# Side-chain replacements in a minibinder against an Arthrobacter DUF7793 protein

The site on this DUF7793 domain-containing protein from Arthrobacter poses a mixed chemical problem. Its helices set greasy side chains beside polar histidines and threonine, while its loops carry methionines, hydroxyl groups, a glutamate and exposed backbone. A binder has to cover the nonpolar surface while compensating any polar group that it cuts off from water.

Target sequence: MELLRPFTMELRNGILSVGWAEGMSVTEADAVAFIEHAEAICRSTCPPMLVELNEMMTLSSRALNHFAKELNIGALALVGPSPVDKTIADHFTVVHNPPYPSRYFPHRNEALTWLTACSTPV

Starting design, an 88-residue minibinder: SPLSEKEEEKLLEEFLNSPLYKKAMKEAGKNPDVRVNFVIQVAQIIIYGGSPPTEKELQELVNIGKEEGVEAMDARAEKILEEKIAQQ

This is the structural model for those sequences.
């Protein structure tokens, strides 16, 4: 049941798979809850993350800053077939400049391939 | 959609690099919430509405974002989008 959170998040095959609710307006509070939930699942590991944007409508700049500064992941793939999704992903990558690799993909399969390459053991 | 995915992406890219858009974004000022949501709203109007906002519409969005805040700007952008969809 999604009443408490506007996203799904599940660790699958070493990748943290995320889907935002369709047409989401992401607030600072949503980002804090997202990060807390990710930390609860991942603890001290830094798995790669795949996020399906699902035609996201609006974003808080403070939410994006929280993601860039506080999210402990190894890499981020942002997935969505719309050029609007690409615009959002590019804004996050360019403007907020997260410390982890962050990249846009129109389709999930390319994202998974890239995330697997980012997870190559050191 | 009346445009292919390729045509939609090209239209958006060209508009975001246009002097009209760049002037409007510069006038939107330094409020980061207005700036991020302005680009999102413009992208939505083009992609889902089928044509770029006019100069008047851009200036209106900028002014509302600065004077009334991002939620009011987003609401006006939604109305612009609805009008364009209704004309299709």
């Amino acid at each position: 049941m999604e009443l408490l959170r506007p996203f799904t998040m599940e660790l699958r095959n070493g990748i943290l798979s995320v889907g935002w609710a369709e047409g989401m307006s992401v607030t600072e509070a949503d980002a804090v809850a997202f990060i807390e939930h990710a930390e609860a699942i991942c603890r001290s590991t830094c798995p790669p993350m795949l996020v399906e944007l699902n035609e996201m409508m609006t974003l808080s700049s403070r939410a994006l800053n929280h993601f860039a500064k506080e999210l402990n992941i190894g890499a981020l793939a942002l997935v969505g077939p719309s050029p609007v999704d690409k615009t959002i992903a590019d804004h996050f990558t360019v403007v907020h400049n997260p410390p982890y690799p962050s990249r846009y993909f129109p389709h999930r399969n390319e994202a998974l391939t890239w995330l697997t390459a980012c997870s190559t053991p050191v | 959609s009346p445009l292919s995915e390729k045509e939609e992406e090209k239209l958006l890219e060209e508009f975001l690099n246009s002097p009209l858009y760049k002037k409007a974004m510069k006038e939107a000022g330094k409020n980061p919430d207005v700036r991020v949501n302005f680009v999102i709203q413009v992208a939505q109007i083009i992609i889902y509405g089928g044509s770029p906002p006019t100069e008047k519409e851009l200036q209106e969005l900028v002014n509302i974002g600065k004077e009334e805040g991002v939620e009011a700007m987003d609401a006006r952008a939604e109305k612009i989008l609805e009008e364009k969809i209704a004309q299709q």

All structures and effects on binding described here are computed, not measured in a laboratory. Each step makes one replacement in the running best and is compared with it, and only a replacement that ranks higher is carried forward.

## Step 1: I47M

Due to I47M, the predicted interaction is severely undermined. In the starting design, Ile47 on binder helix 3 rests against the target's Pro83 and Val84. With methionine there is no reliable model of the complex, so new contacts cannot be assigned. A long, flexible chain may suit this patch less well than a compact, branched one. Ile47 stays.

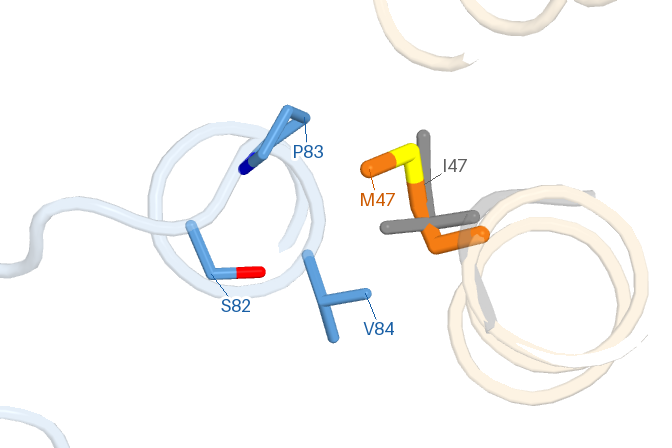
I47M beside target Ser82, Pro83 and Val84, with the old side chain in gray, the new one in orange and target residues in blue. Dashes in these pictures mark polar contacts in a single prediction; the description keeps to bonds found in a majority of the models.

## Step 2: V36D

The expected effect of V36D on affinity is beneficial. Val36, on binder helix 3, offers only nonpolar contact to the target's His91. Aspartate keeps that contact, touches target Leu64, and hydrogen bonds to target Ser61, His91 and His96. Its carboxylate probably satisfies hydroxyl and imidazole groups that valine cannot.

Nearby, binder Arg35 reaches target Val95, binder Val39 shifts from target Thr87 to His91, and binder Pro32 leaves target Ser61. V36D is carried forward.

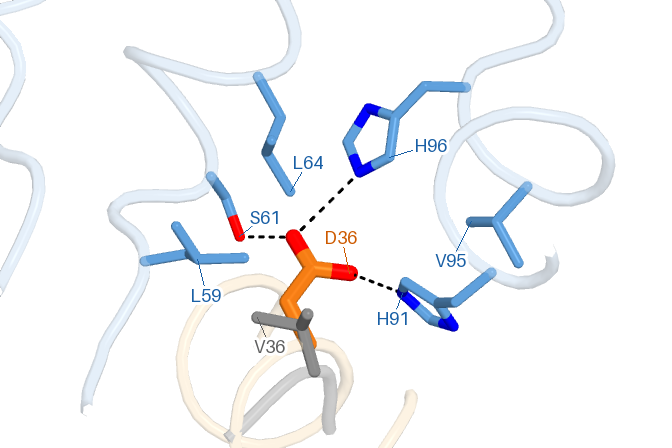
V36D among target Ser61, Leu64, His91 and His96.

## Step 3: I40E

The modelled outcome of I40E is a greatly destabilized complex. Binder Ile40, in the middle of helix 3, lies against the target's Leu59 and Ile88. The glutamate variant cannot be placed on the target with confidence, plausibly because burying a charge between hydrocarbon side chains is costly. The running best keeps Ile40.

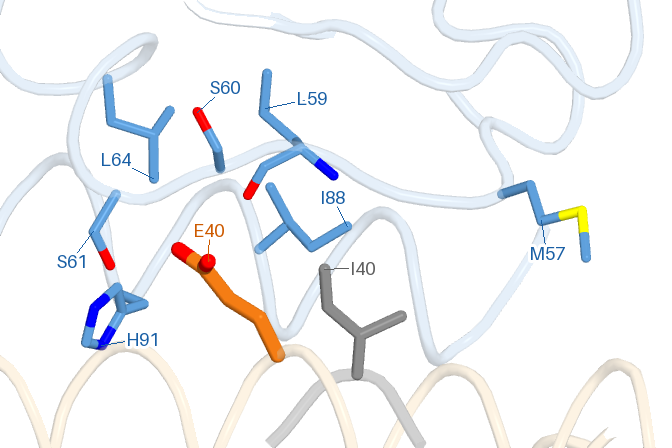
I40E and its target surroundings, including Leu59, Leu64 and Ile88.

## Step 4: L12F

Bearing L12F, the binder is predicted to bind much less strongly. Leu12, on binder helix 1, sits against target Pro83, whereas phenylalanine only grazes target Thr87. Binder Gln44 gains a hydrogen bond to the backbone of target Met57, but binder Asp33 and Asn37 lose theirs to the backbone of target Ser61 and Leu59, and Asn37 also leaves target Thr58. The ring may push the binder out of register with this loop. Leu12 is retained.

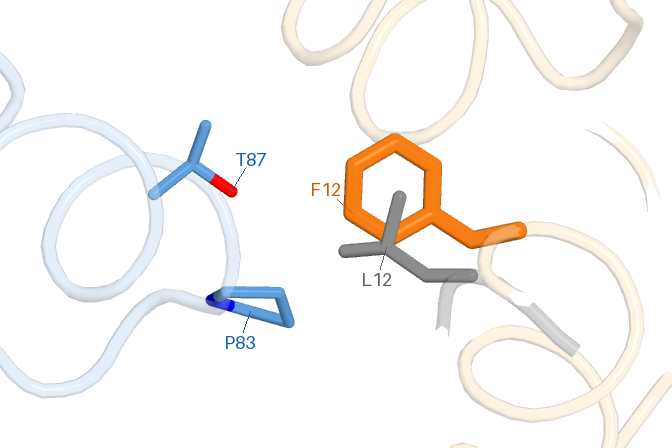
L12F near target Pro83 and Thr87.

## Step 5: I40V

I40V leaves the design about as good a binder in the predictions. The shorter valine still touches target Ile88 but no longer reaches Leu59. Binder Asn37, Ala43 and Tyr48 lose contacts with target Thr58, Val84 and Ser82, respectively, while binder Arg35 meets target His91 and binder Gln44 hydrogen bonds to the backbone of target Met57. Unlike glutamate, valine preserves the branched, nonpolar character, which may be enough. With no clear gain, Ile40 stays.

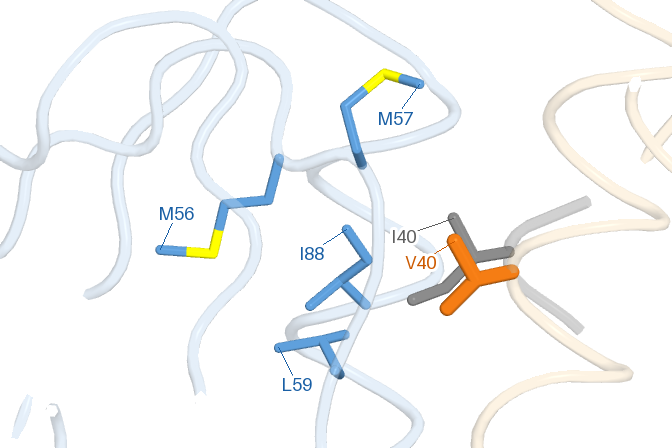
I40V with target Met56, Met57, Leu59 and Ile88.

## Step 6: L12Y

One would expect the L12Y variant to bind far more weakly than the running best. Tyrosine trades leucine's contact with target Pro83 for a hydrogen bond to target Thr87. The other changes repeat those seen with phenylalanine: binder Gln44 gains its backbone bond while binder Asp33 and Asn37 lose their hold on the loop. This suggests that aromatic bulk is the problem, with or without a hydroxyl. The replacement is dropped.

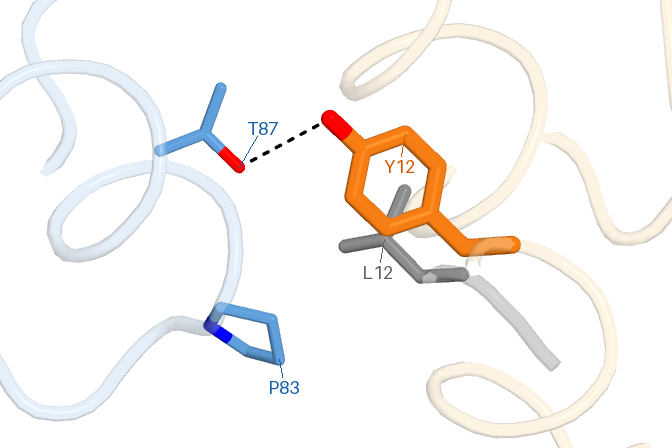
L12Y near target Pro83 and Thr87.

## Step 7: V39N

Due to V39N, the computed interaction is sharply undermined. In the running best, Val39 on binder helix 3 leans on target His91. The asparagine variant yields no trustworthy bound arrangement. Asparagine is more polar and is a poor helix former, and either property could contribute. Val39 remains.

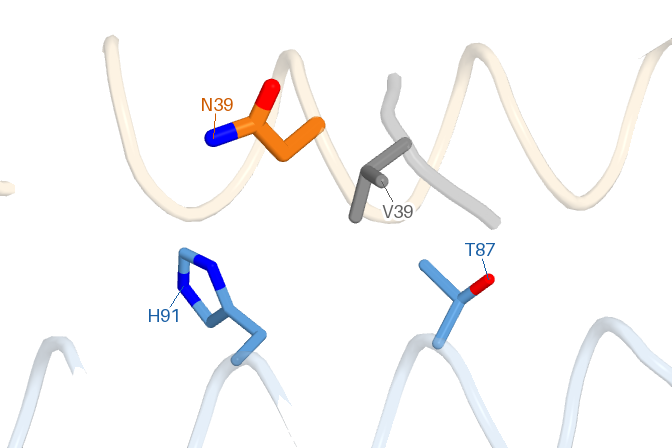
V39N beside target Thr87 and His91.

## Step 8: Q44R

The predicted effect of Q44R on affinity is favorable. Gln44, on binder helix 3, touches target Val84, and arginine keeps that contact while extending to target Met57. Binder Gln41 also gains a hydrogen bond to the backbone of that methionine. Arginine's long aliphatic stem probably helps by spanning the target's helix and loop. Q44R joins V36D in the running best.

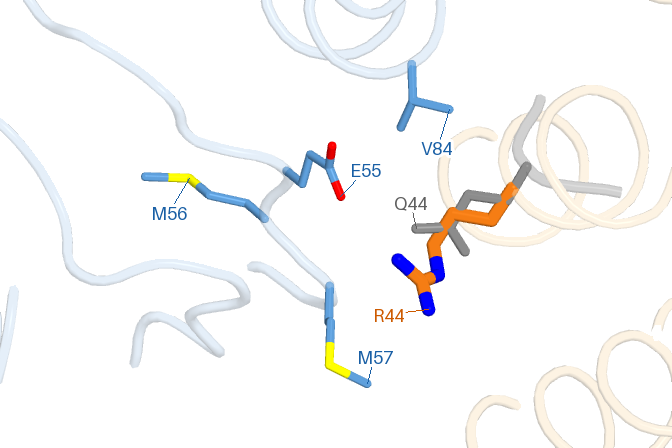
Q44R with target Glu55, Met56, Met57 and Val84.

## Step 9: V39Y

As modelled, V39Y strongly destabilizes the complex with the target. A large ring replaces the small binder side chain lying against target His91, and the resulting structure is too uncertain for its contacts to be read. Taken with V39N, this suggests that the position needs something both compact and nonpolar. Valine is kept.

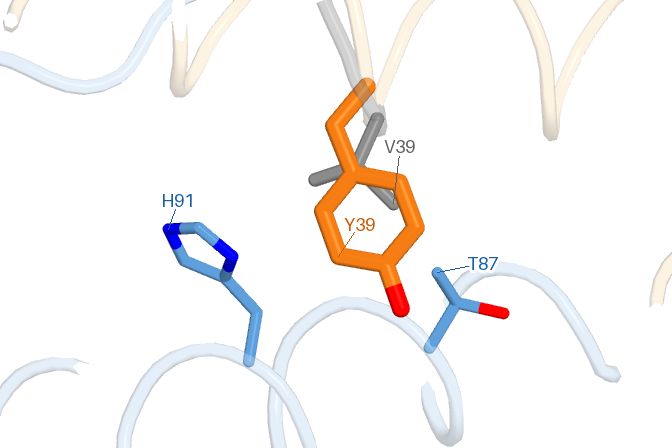
V39Y beside target Thr87 and His91.

## Step 10: I47L

Bearing I47L, the binder is expected to hold the target much less strongly. Leucine touches target Pro83 and Val84 just as isoleucine does, so the local contacts do not explain the drop. Elsewhere, binder Leu12, Gln41 and Ala43 lose contacts with target Pro83, Met57 and Val84, while binder Glu5, Asp36 and Asp74 gain contacts with target Pro83, His91 and Thr58. Since methionine also fares poorly, isoleucine's branch near the backbone may help seat the helix. Ile47 stays.

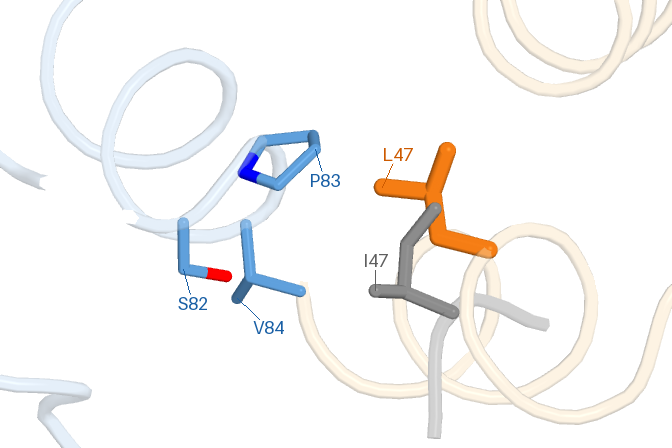
I47L next to target Ser82, Pro83 and Val84.

## Step 11: D36S

D36S leaves the design a far weaker binder, according to the prediction. Serine merely touches target His91, giving up aspartate's hydrogen bonds to target Ser61, His91 and His96 and its contact with Leu64. Binder Arg35, Val39 and Ala43 lose packing as well. A short, neutral hydroxyl apparently cannot stand in for the carboxylate, and Asp36 is retained.

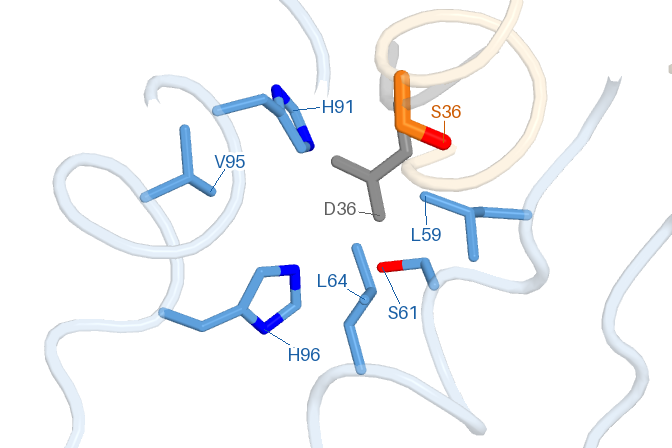
D36S among target Ser61, Leu64, His91 and His96.

## Step 12: E9T

One would expect the E9T variant to bind about as tightly as the running best. Glu9, on binder helix 1, rests on target Pro83, which the shorter threonine only brushes. Binder Asp36 picks up packing against target His91. The glutamate's contact seems peripheral, but nothing is gained by changing it, so Glu9 remains.

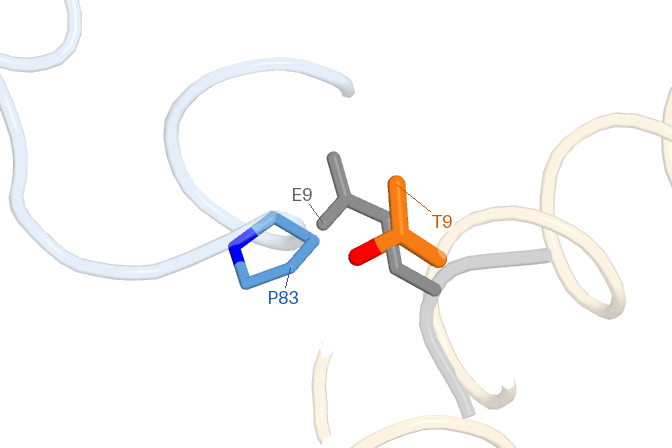
E9T near target Pro83.

## Step 13: N37W

Due to N37W, the modelled interaction is heavily undermined. Asn37, on binder helix 3, touches target Thr58 and hydrogen bonds to the backbone of target Leu59. Tryptophan keeps these contacts and adds packing against Leu59. However, binder Gln41 loses its bond to target Met57, and binder Ala43 and Asp74 part from target Val84 and Thr58. The bulky indole may prop the surfaces apart. Asn37 stays.

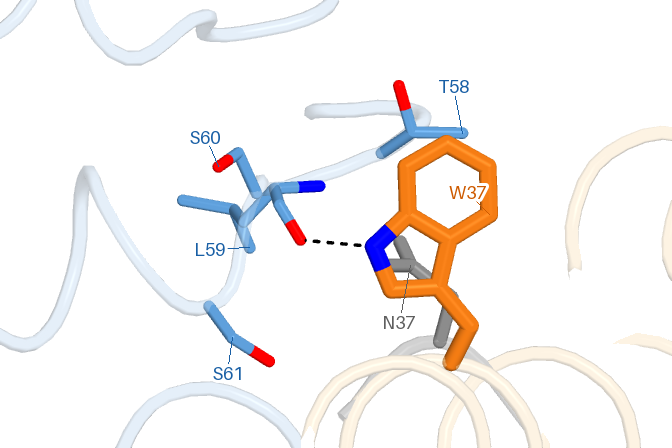
N37W along target Thr58, Leu59, Ser60 and Ser61.

## Step 14: E68Q

No appreciable effect on affinity is expected from E68Q. The position lies on binder helix 4, where neither glutamate nor glutamine makes lasting contact with the target. Binder Asp36 gains packing against target His91, and binder Ala43 loses it against target Val84. The charge probably sits too far from the site to matter, and the running best is unchanged.

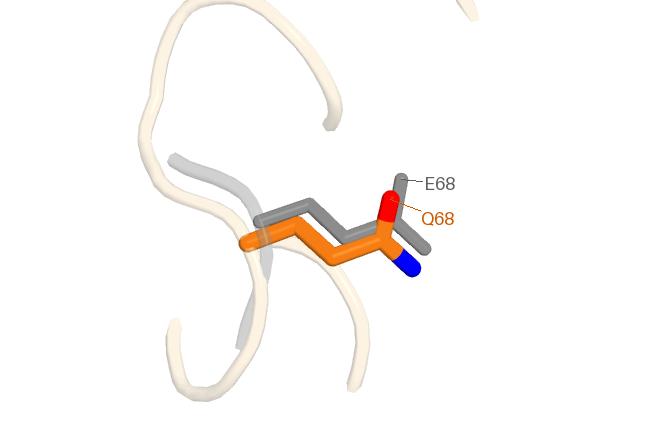
E68Q, with no target residue close enough to be drawn.

## Step 15: I40W

The computed outcome of I40W is a much less stable complex. Tryptophan retains isoleucine's contacts with target Leu59 and Ile88, spreads over target Met56, Met57 and Thr58, and hydrogen bonds to the Met57 backbone. Meanwhile, binder Gln41 and Arg44 lose their contacts with that methionine, and binder Asp74 leaves target Thr58. The ring appears to gain its contacts by crowding out its neighbors. Ile40 is kept.

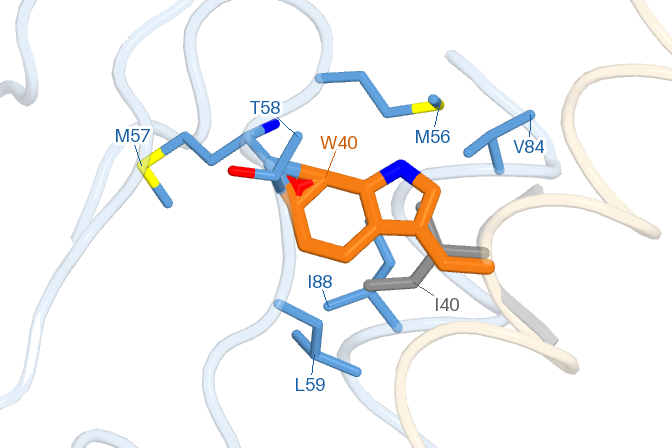
I40W with target Met56, Met57, Thr58, Leu59, Val84 and Ile88.

## Step 16: D74Q

Bearing D74Q, the binder is predicted to bind the target more strongly. Asp74, on binder helix 5, touches only target Thr58, while the longer, neutral glutamine also reaches target Met57. Binder Arg44 now forms a salt bridge with target Glu55, and binder Arg35 hydrogen bonds to target Ser61. The extra reach may help, and removing a negative charge may free Arg44 to pair with the target. D74Q is carried forward with V36D and Q44R.

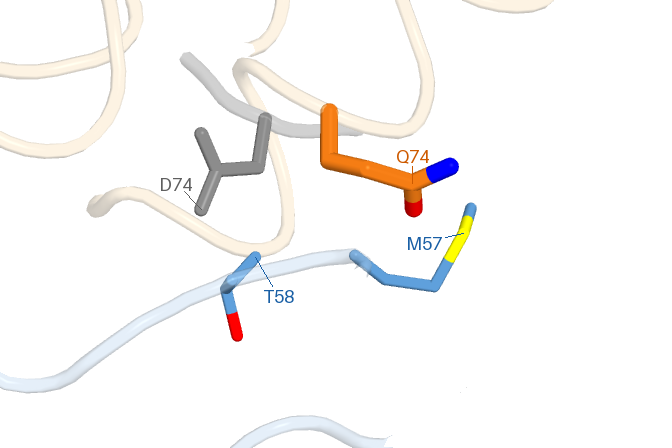
D74Q beside target Met57 and Thr58.

## Step 17: D33L

D33L leaves the design a much weaker binder in the model. Asp33, early in binder helix 3, hydrogen bonds to the backbone of target Ser61. Leucine touches that serine, but its side chain cannot form such a bond. Binder Arg35 also loses its bond to Ser61, binder Asn37 leaves target Thr58, and the salt bridge from binder Arg44 to target Glu55 disappears. Asp33 probably helps align the binder along the loop, and it stays.

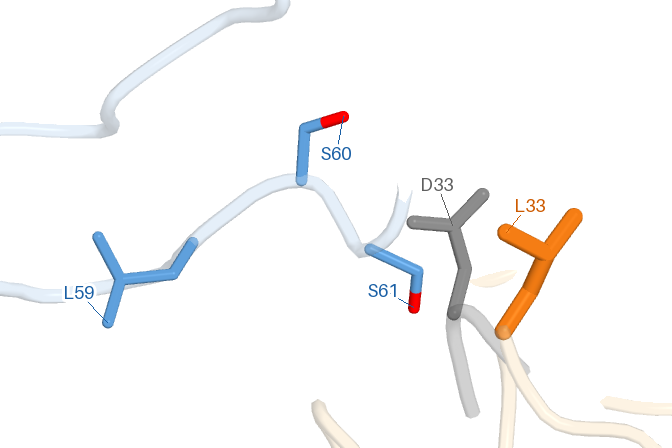
D33L next to target Leu59, Ser60 and Ser61.

## Step 18: D36A

One would expect the D36A variant to bind more weakly than the running best. Alanine touches only target His91, without aspartate's hydrogen bonds to target Ser61, His91 and His96. Binder Arg35 lets go of target Ser61 and Val95, and binder Val39 slips from target His91 back to Thr87. As with valine and serine, the missing carboxylate is the likely cause. The penalty is smaller than for serine, though the two are judged against different designs. Asp36 is retained.

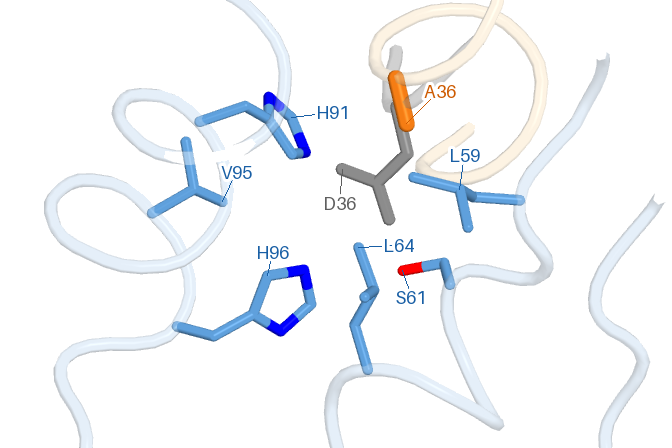
D36A among target Ser61, Leu64, His91, Val95 and His96.

## V36D, Q44R and D74Q together

The best design overall carries V36D, Q44R and D74Q. It is predicted to bind far better than the starting design, and its interface is modelled with confidence.

Final sequence: SPLSEKEEEKLLEEFLNSPLYKKAMKEAGKNPDVRDNFVIQVARIIIYGGSPPTEKELQELVNIGKEEGVEAMQARAEKILEEKIAQQ

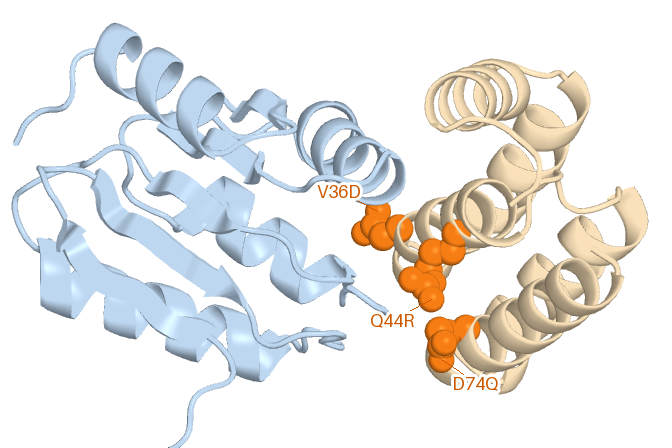
The whole final complex, with the target in pale blue, the binder in pale orange and the side chains changed by V36D, Q44R and D74Q as orange spheres.

## What this target wants from a binder

The predictions favor an interface carried by binder helix 3, with polar groups matched to specific partners. Binder position 36 does best as aspartate, bonding to target Ser61, His91 and His96, while valine, serine and alanine all rank lower. Binder Asp33, Asn37 and Gln41 hydrogen bond to the target backbone at Ser61, Leu59 and Met57. Long side chains with polar tips suit binder positions 44 and 74, where arginine and glutamine both cover target Met57 and the arginine can pair with target Glu55.

On the nonpolar surface, the predictions favor aliphatic residues of closely matched shape. The binder's preferred choices are leucine at 12 against target Pro83, valine at 39 against target His91, isoleucine or valine at 40 against target Ile88, and isoleucine at 47 against target Pro83 and Val84. Binder positions 9 and 68 tolerate the replacements tried.

The changes to avoid in the binder, on this computed evidence, are aromatic bulk at 12, 37, 39 and 40, polar or charged groups at 39 and 40, loss of the hydrogen bond at 33, and even conservative replacements at 47. A side chain that adds contacts of its own can still lower predicted affinity when its neighbors lose theirs.